Minibinder mutations against a GT-D fold protein

The target is a glycosyltransferase GT-D fold domain-containing protein from Bacteroidota.

Target sequence: MFEIVKVFLWRVLNFPKIRKEYNKTKASRSKLNILTSEATISHILKYNCSVSRFGDGEFQMMGHYVAQGNEQNFGVDTFQNYDVKLAERLLEVFQSSLNNHLVCMPYAFKDSAVSKLGARMFWEREWNGRIEMLKNLNLDRLFGDTNFTRFYMDRLDIKNYPEYIKHLKKIWQDKDLLIVEGKMSRLGVGNDMFDNTKSIERLLCPPQNAFQLYDTILEKVKRNGENKLILVALGHTATVLTYDLSAAGHQAIDIGHVDIEYEWYKLGAKKKVKVPNKYVNEVMQGRIDKADFDSVYQSQIIDEIQTI

Starting binder sequence: MEEILKKDGIAESFIKLILKFLDAVLKGEVNEKEIKEEAKRLVEADDDPDNDYFKEFFVTYLKEYEEEYG

In silico complex, binder last:
């Protein structure tokens, strides 16, 4: 009740300002060549390409670098502290033309109407804040949709969730998977998102600041990824890792948030909530005996890369 | 509340509608159809195109409110 009033007031006060600024950039936005979510999946299926995704967090890190350049310690409060080398690599990947590698940007930048009101306001405000940086980058190219993995919570343009999910699952149909994920991610654990794969192996990485171990992660993924489809859920590090794996001849896809979106869909969640199976099993307030609860997941782990 | 809305330049008629909606939310008595029709009448009676943003907002928000809380 009180939360509803707070959300409404913030939105009504900010909507006109955000939309007015967004509307001023229609000509620039219409020039963007960004695939829809559905077309992004079709492109991946047609070419068996690798995917690097740029979302708000990646643009935030790039923006810090571009705006300030020579300052060392800007706090980023996500999975990755600001790292100037990471920011430089993100800029390199964004502007790259690597063969059979798809760079993704949010389709909602081009047409925010694909999103429900709250997310629409979010993407409009993000575009408004990033356009000055983006105009100085190479935008004359094909982009996939960063949000092809975020098909449920905030979307208005996906009319048939079962069909979308079926289409998405074709990417890993009958494939041997290597999942490269943060220790707490547990992609597909407790659900059927990856039940149509041939096999699953997992390489666990630190849940935060994975880029500090980048060279070790890259080497181990290359070694264990031969003849496999590599799915990566590692925040900003995933964007760079999938690029380097693609350059090495692997198919690597930054799959990010897809598992959480699937769980919210299965729950029928009306707002972003903590995933019950994740907290029931893993966060049982640090109860260790819950880690032994999923023997299939445990059997899939082939390595765990740890900070020292 | 009303003073904050006036300071942002929201027309008096829309301020009254916003406050009516908030009161209905707090009482648990939201009639989406009635509020949508009132919002439509206010926009149609108002020649100021700047109010189009508030019309779009309110219609969109009420639709999502009913889907989430109805």
């Amino acid at each position: 009740m009180f939360e509803i009033v707070k959300v409404f007031l913030w939105r009504v006060l900010n909507f006109p300002k955000i939309r007015k600024e967004y509307n001023k950039t229609k000509a620039s936005r219409s020039k963007l060549n960004i695939l829809t979510s559905e077309a992004t999946i079709s492109h991946i299926l047609k070419y068996n390409c690798s995917v690097s995704r740029f979302g708000d967090g990646e643009f935030q890190m790039m923006g810090h670098y571009v705006a300030q350049g020579n300052e060392q310690n800007f706090g980023v409060d996500t999975f990755q502290n600001y790292d100037v080398k990471l920011a430089e690599r993100l800029l390199e990947v964004f502007q790259s033309s690597l063969n059979n590698h798809l760079v993704c940007m949010p389709y909602a930048f081009k047409d925010s109407a694909v999103s429900k009101l709250g997310a629409r306001m979010f993407w409009e405000r993000e575009w408004n804040g990033r356009i000055e940086m983006l105009k100085n980058l190479n935008l004359d190219r094909l982009f996939g949709d960063t949000n092809f993995t975020r098909f449920y919570m905030d979307r208005l343009d996906i009319k048939n969730y079962p069909e979308y999910i079926k289409h998405l699952k074709k990417i890993w149909q009958d494939k041997d998977l290597l999942i490269v994920e943060g220790k707490m991610s547990r992609l597909g654990v407790g659900n059927d998102m990856f039940d149509n794969t041939k096999s699953i192996e997992r390489l666990l990485c630190p849940p935060q600041n994975a880029f500090q171990l980048y060279d070790t992660i890259l080497e181990k993924v290359k070694r264990n990824g031969e003849n496999k489809l590599i799915l990566v859920a590692l925040g900003h590090t995933a964007t760079v890792l999938t690029y380097d794996l693609s350059a090495a001849g692997h198919q690597a896809i930054d799959i990010g948030h897809v598992d959480i979106e699937y769980e919210w869909y299965k729950l029928g969640a009306k707002k972003k909530v903590k995933v019950p199976n994740k907290y029931v099993n893993e966060v049982m307030q640090g109860r260790i005996d819950k880690a032994d609860f999923d023997s299939v997941y445990q059997s899939q782990i082939i390595d765990e890369i740890q900070t020292i | 509340m009303e003073e904050i809305l006036k300071k942002d330049g929201i027309a008096e008629s829309f301020i009254k509608l916003i406050l009516k909606f908030l009161d209905a939310v707090l009482k648990g008595e939201v009639n989406e159809k009635e509020i949508k029709e009132e919002a439509k009448r206010l926009v149609e009676a108002d020649d100021d195109p700047d109010n189009d943003y508030f019309k779009e907002f309110f219609v969109t928000y009420l639709k999502e409110y009913e889907e989430e809380y109805g």

All structures and binding outcomes here are computed predictions, not measurements.

Round 1. Does F54I weaken the starting design's predicted binding? Yes, it makes it much weaker. The binder's Phe54, in helix 4, rests against the target's Pro16, and with isoleucine there the binder has no reliable placement. A branched side chain may fit these surroundings less well than a flat ring, though that contact hardly explains so large a loss. The starting design remains the parent, the best design so far.

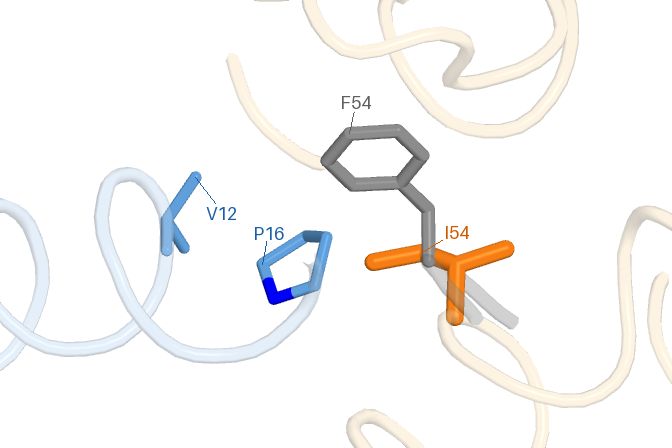
F54I is shown near the target's Val12 and Pro16, with the old side chain gray, the new one orange and target residues blue. Each close-up shows one of several predicted models, with close polar atoms joined by dashes; some don't hold up in repeat predictions, and the text doesn't count them.

Round 2. Is the F57V+E67Q variant predicted to bind more strongly? No, it appears to bind far more weakly, and its position on the target becomes uncertain. The parent's Phe57 lies among the target's Phe8, Arg11, Val12, Phe15 and Leu117, whereas its Glu67 only grazes the target's Lys270. Valine is probably too small for that largely hydrophobic site, although the two mutations are not tested separately.

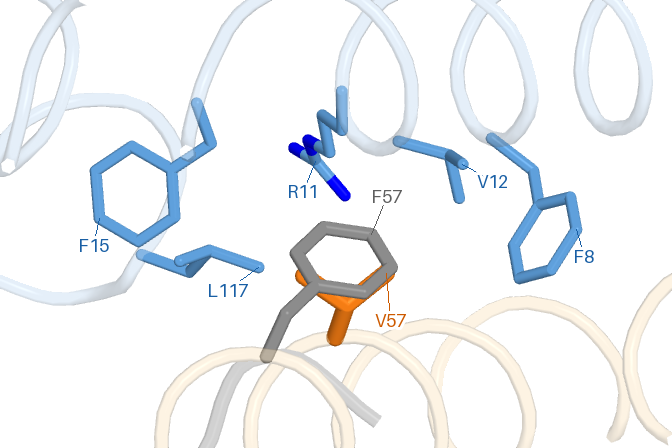
F57V is shown among the target's Phe8, Arg11, Val12, Phe15 and Leu117.

Round 3. What is the predicted binding outcome of D8A? A large improvement. Asp8, in the binder's helix 1, presses against the target's Leu13, which alanine hardly reaches. The gain may come from removing a charge that is costly to bury beside leucine, and alanine also favors a helix more than aspartate does. This variant becomes the parent.

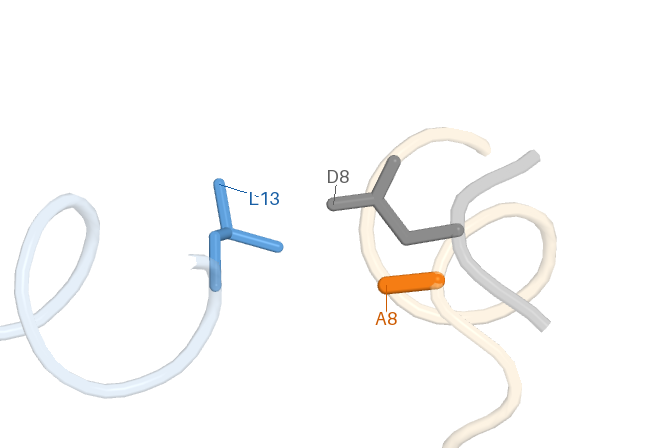
D8A is shown beside the target's Leu13.

Round 4. If we make L22A, do we lose predicted affinity? Yes, it falls. Leu22, in the binder's helix 2, covers the target's Val5, Phe8 and Leu9, while alanine only brushes Val5. The binder's Leu5 and Ile18 pick up the target's Leu13 and Val12, respectively, but this apparently does not make up for the lost hydrophobic surface. The parent is unchanged.

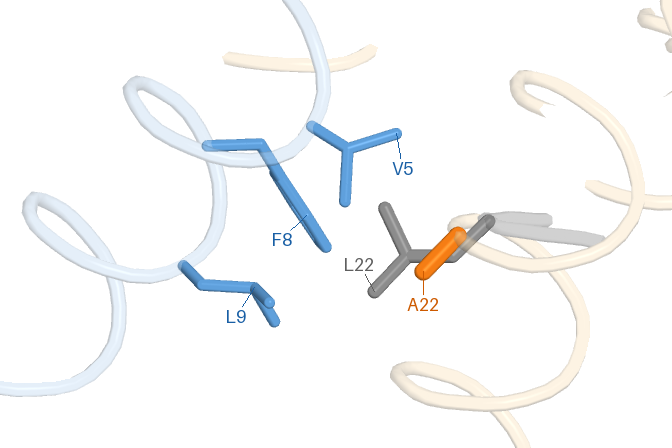
L22A is shown with the target's Val5, Phe8 and Leu9.

Round 5. Might I18L+L22Y be expected to give a weaker binder? Yes, a far weaker one, with no dependable bound arrangement. The parent's Ile18 and Leu22 both meet the target's Phe8, and the leucine also reaches the target's Val5 and Leu9. A bulky tyrosine with a polar hydroxyl may crowd this nonpolar patch, but the altered branching at binder position 18 could also be responsible.

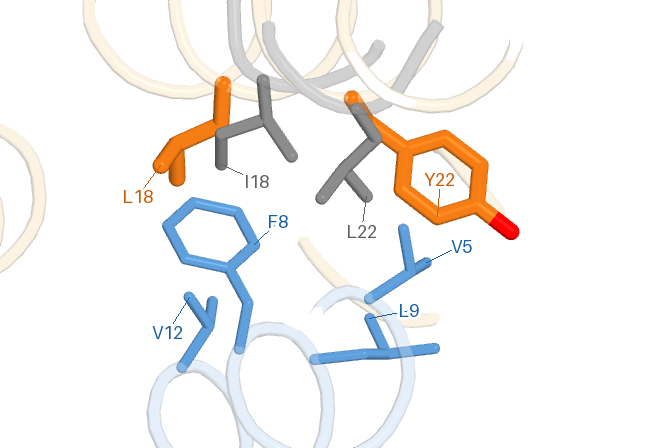
I18L+L22Y is shown with the target's Val5, Phe8, Leu9 and Val12.

Round 6. Is L22A+F58L predicted to bind the target more strongly? Yes, it appears to. The binder's Ala22 retains only the target's Val5, its Leu58 gives up phenylalanine's contact with the target's Phe8, and its Glu56 leaves the target's Phe15. Since L22A alone harms this same parent, F58L makes the difference, at least alongside alanine. Lost contacts do not explain a gain, though the binder's helices may fit together better. Both mutations pass into the new parent.

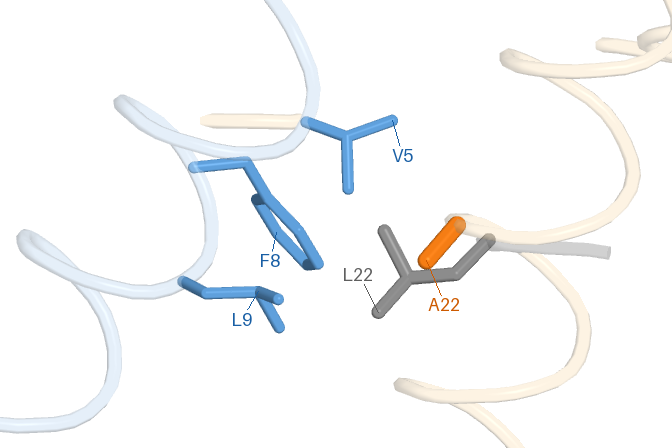
L22A is shown facing the target's Val5, Phe8 and Leu9.

Round 7. What does E64L do to modelled binding? It reduces it sharply, leaving no convincing complex. Glu64, in the binder's helix 4, lies against the target's Lys116 and Leu117 and forms a hydrogen bond to the backbone of the latter. A leucine side chain cannot accept that bond, which suggests that this spot needs a polar anchor more than added hydrophobic surface.

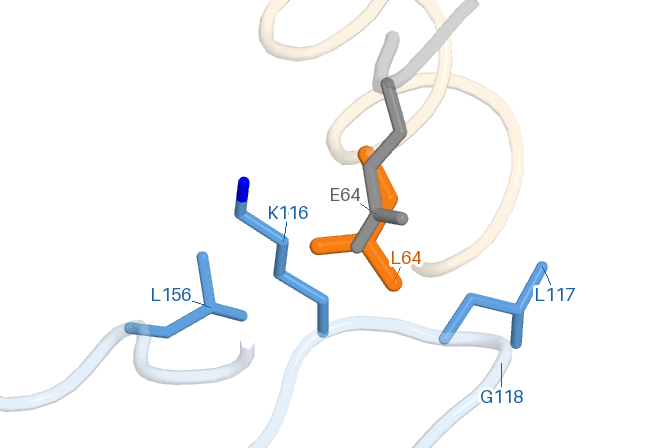
E64L is shown with the target's Lys116, Leu117, Gly118 and Leu156.

Round 8. If we make A8W+I18V, does computed affinity drop? Yes, steeply. The binder's Trp8 settles against the target's Leu13, which alanine only skims, and its Val18 keeps isoleucine's contact with the target's Phe8 while adding Val12. These contacts do not account for the loss, and neither mutation can be singled out. Touching more of the target need not mean fitting it better.

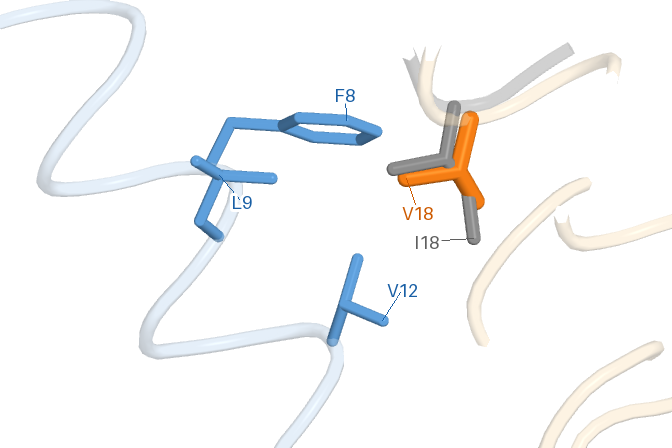
I18V is shown with the target's Phe8, Leu9 and Val12.

Round 9. Would E56Q+F57L make this a weaker binder in the prediction? Yes, much weaker, and it can no longer be placed with confidence. The parent's Glu56 forms salt bridges with the target's Arg19 and Arg120, which neutral glutamine cannot reproduce. Leucine at binder position 57 stays hydrophobic but lacks the broad ring that sits among the target's Phe8, Arg11, Val12, Phe15 and Leu117. Either loss could be decisive.

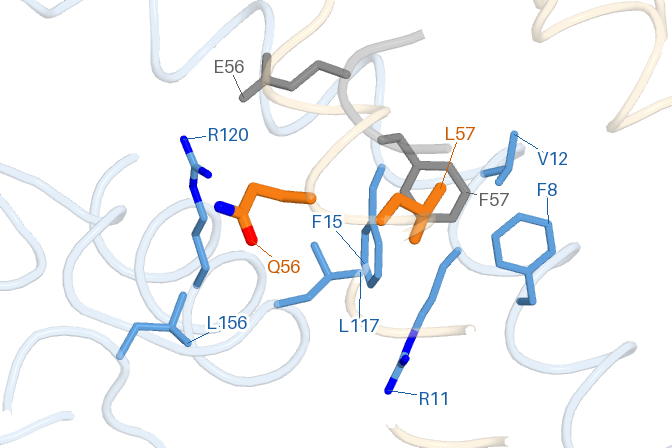
E56Q+F57L is shown with the target's Phe8, Arg11, Val12, Phe15, Leu117 and Arg120.

Round 10. Is F54I predicted to strengthen binding in the current parent? No, it appears comparable. The binder's Phe54 now leans on the target's Val12, which isoleucine touches only lightly. The binder's Ile18 gains that same valine and its Glu56 regains the target's Phe15, perhaps in compensation. The parent stays, but the contrast with round 1 shows how much a mutation's effect depends on the surrounding sequence.

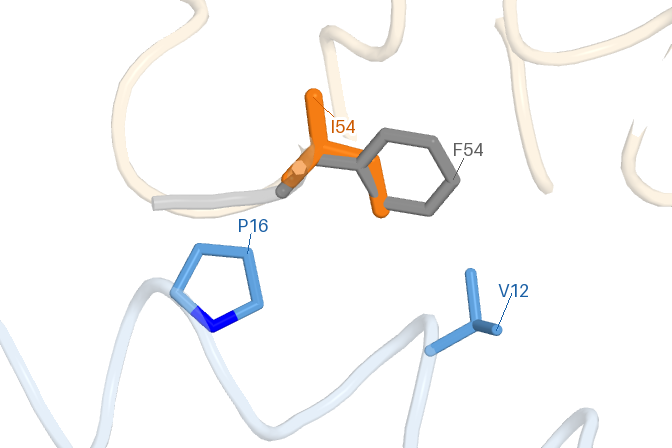
F54I is shown beside the target's Val12 and Pro16.

Round 11. What is the expected binding outcome of L5A? A large reduction, with no trustworthy placement on the target. In the parent, Leu5 of helix 1 nestles against the target's Leu13. Alanine probably falls short of that hydrophobic partner, and the missing bulk may also loosen the binder's own fold.

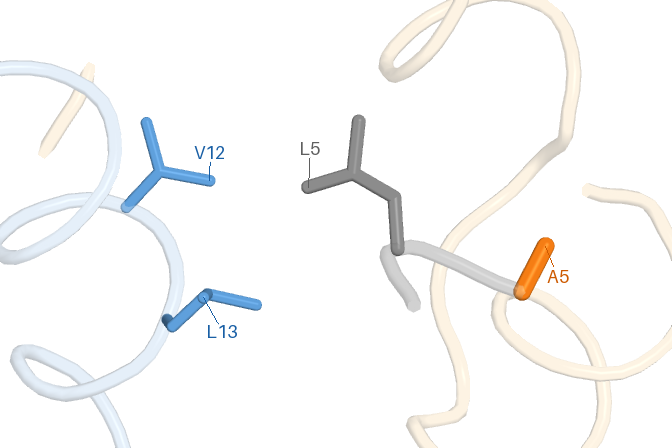
L5A is shown near the target's Val12 and Leu13, with the variant laid onto the parent's pose.

Round 12. If we make I18L+E68G, do we lose modelled affinity? Yes, a great deal. The binder's Leu18 meets the target's Phe8 as isoleucine does, but its Gly68 keeps little of glutamate's contact with the target's Lys270. New contacts from the binder's Met1 and Glu56, to the target's Phe8 and Phe15 respectively, do not rescue it. Glycine removes a negative charge near lysine and may fray helix 4, although I18L could share the blame.

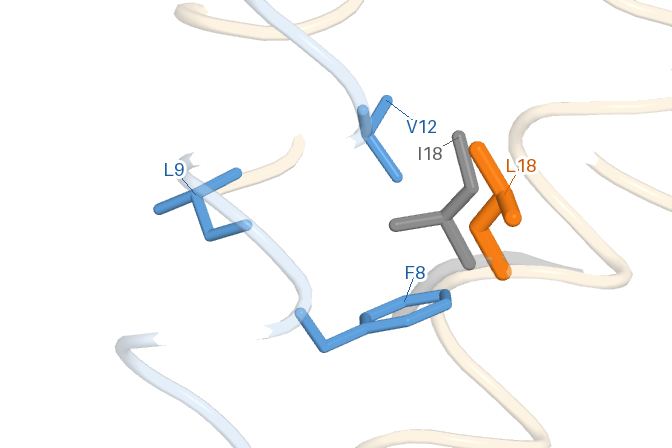
I18L is shown with the target's Phe8, Leu9 and Val12.

Round 13. Does F54V+E67W make for weaker predicted binding? Yes, it does. The binder's Val54 loses phenylalanine's hold on the target's Val12, while its Trp67 lies against the target's Lys270, which glutamate scarcely reaches. The binder's Glu56 also picks up the target's Phe15. Valine may be too small, or tryptophan a poor exchange for a charge near lysine, and this round cannot separate the two.

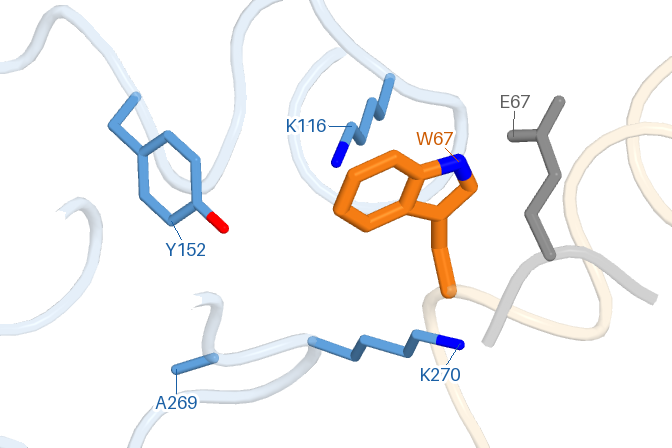
E67W is shown with the target's Lys116, Tyr152, Ala269 and Lys270, with the parent laid onto the variant's pose.

Round 14. Is A22I+Y53S predicted to bind more strongly? No, it appears about the same. The binder's Ile22 extends beyond the target's Val5 to Phe8 and Leu9. The parent's Tyr53 spans the target's Phe15, Pro16, Arg19 and Lys20 and hydrogen-bonds to Asn23, whereas serine only grazes Phe15 and Arg19. The binder's Phe57 and Thr60 also lose the target's Phe8 and Leu117, respectively. A gain on helix 2 may offset losses on helix 4, and the parent is retained.

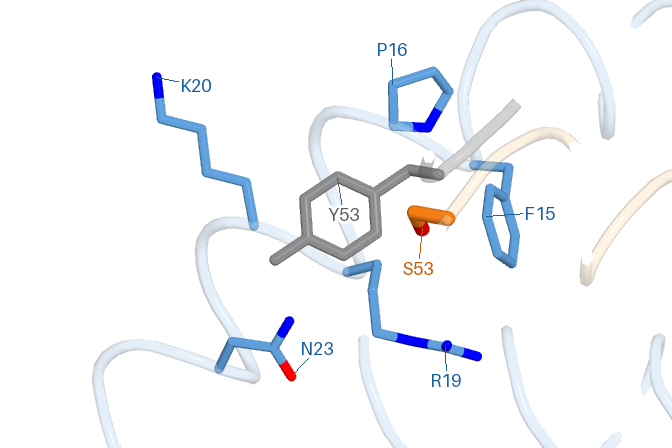
Y53S is shown with the target's Phe15, Pro16, Arg19, Lys20 and Asn23.

Round 15. What is the computed effect of L26M+Y69I on binding? A reduction. The binder's Met26 preserves leucine's contacts with the target's Phe2 and Val5, but its Ile69 loses tyrosine's contact with the target's Ile4. The binder's Ile18 and Glu56 gain the target's Val12 and Phe15, respectively, without making up the difference. Isoleucine's shorter reach is a plausible cause, though methionine's flexibility may also carry a cost.

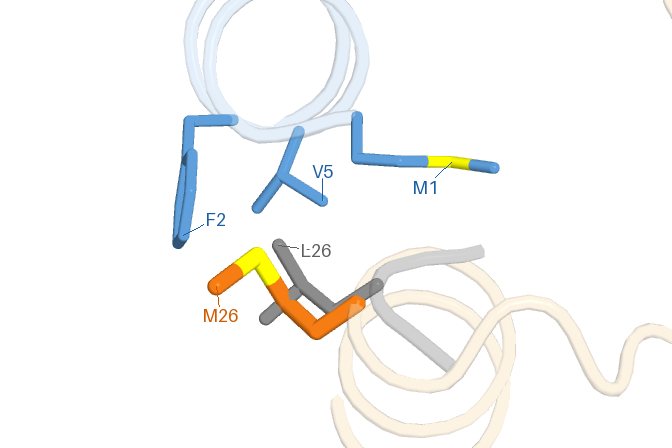
L26M is shown with the target's Met1, Phe2 and Val5.

Round 16. If we make E32I+F54I, do we lose predicted affinity? No, we gain it. As in round 10, binder position 54 eases off the target's Val12, the binder's Ile18 takes up that valine, and its Glu56 reaches the target's Phe15. F54I alone is neutral in this parent, so E32I appears to supply the benefit in this pairing. Binder position 32, in helix 3, has no lasting target contact before or after, so the effect may act through the fold. This variant becomes the parent.

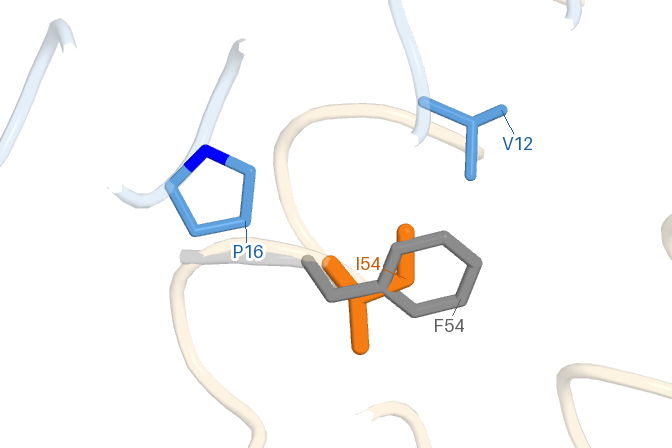
F54I is shown next to the target's Val12 and Pro16.

Round 17. Might L5Y+I18Y weaken the modelled binding? Yes, severely, and no reliable complex emerges. The parent's Leu5 sits against the target's Leu13, and its Ile18 against the target's Phe8 and Val12. Tyrosines bring larger rings and hydroxyl groups to these nonpolar contacts, and one or both probably cannot be accommodated.

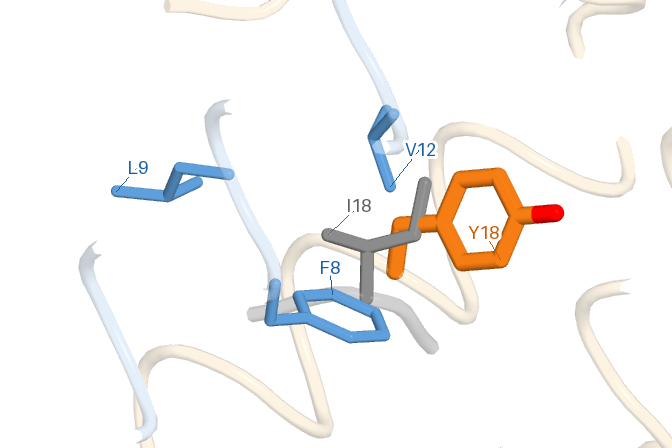
I18Y is shown with the target's Phe8, Leu9 and Val12.

The best design overall comes from round 16 and carries D8A+L22A+E32I+F54I+F58L. It is predicted to bind far better than the starting design, with a confidently modelled interface.

Final binder sequence: MEEILKKAGIAESFIKLILKFADAVLKGEVNIKEIKEEAKRLVEADDDPDNDYIKEFLVTYLKEYEEEYG

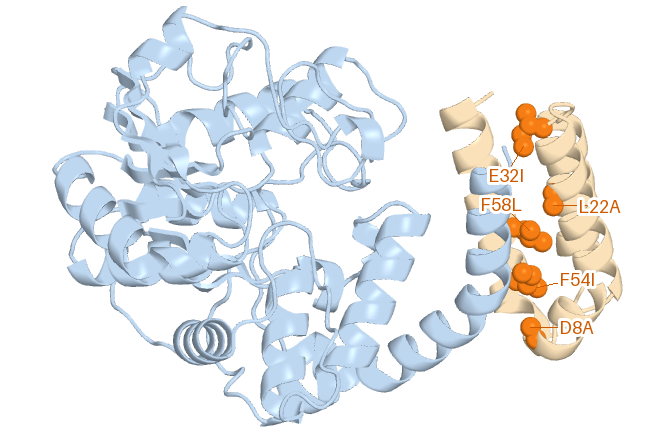
The whole final complex is shown with the target pale blue, the binder pale orange and the side chains that differ from the start as orange spheres.

The predictions favor a binder that covers the target's hydrophobic helical face, from Phe2 to Phe15, with well-fitted nonpolar side chains. The binder's aromatic Phe57 sits at the center, and its Phe21 and Tyr61 help surround the target's Phe8. Its aliphatic Ile4, Leu5, Ile18, Val25 and Leu26 extend the patch, and its Tyr69 reaches the target's Ile4.

Around that patch, the predictions favor glutamates: the binder's Glu56 for the target's Arg19 and Arg120, its Glu64 for the backbone of the target's Leu117, and its Glu68 near the target's Lys270, although only Glu64 is tested alone. The binder's Tyr53 makes broad contact but can give way to serine when A22I accompanies it. Elsewhere on the binder, alanine is preferred to aspartate at position 8, while Ala22 is favored together with Leu58, and Ile54 together with Ile32.

The predictions argue against shortening the binder's Leu5 or making its Glu64 nonpolar. With less certainty, because the evidence comes from paired mutations, they also argue against shrinking its Phe57, replacing its Ile18, putting glycine at position 68, or placing bulky aromatic rings at positions 5, 8 and 22.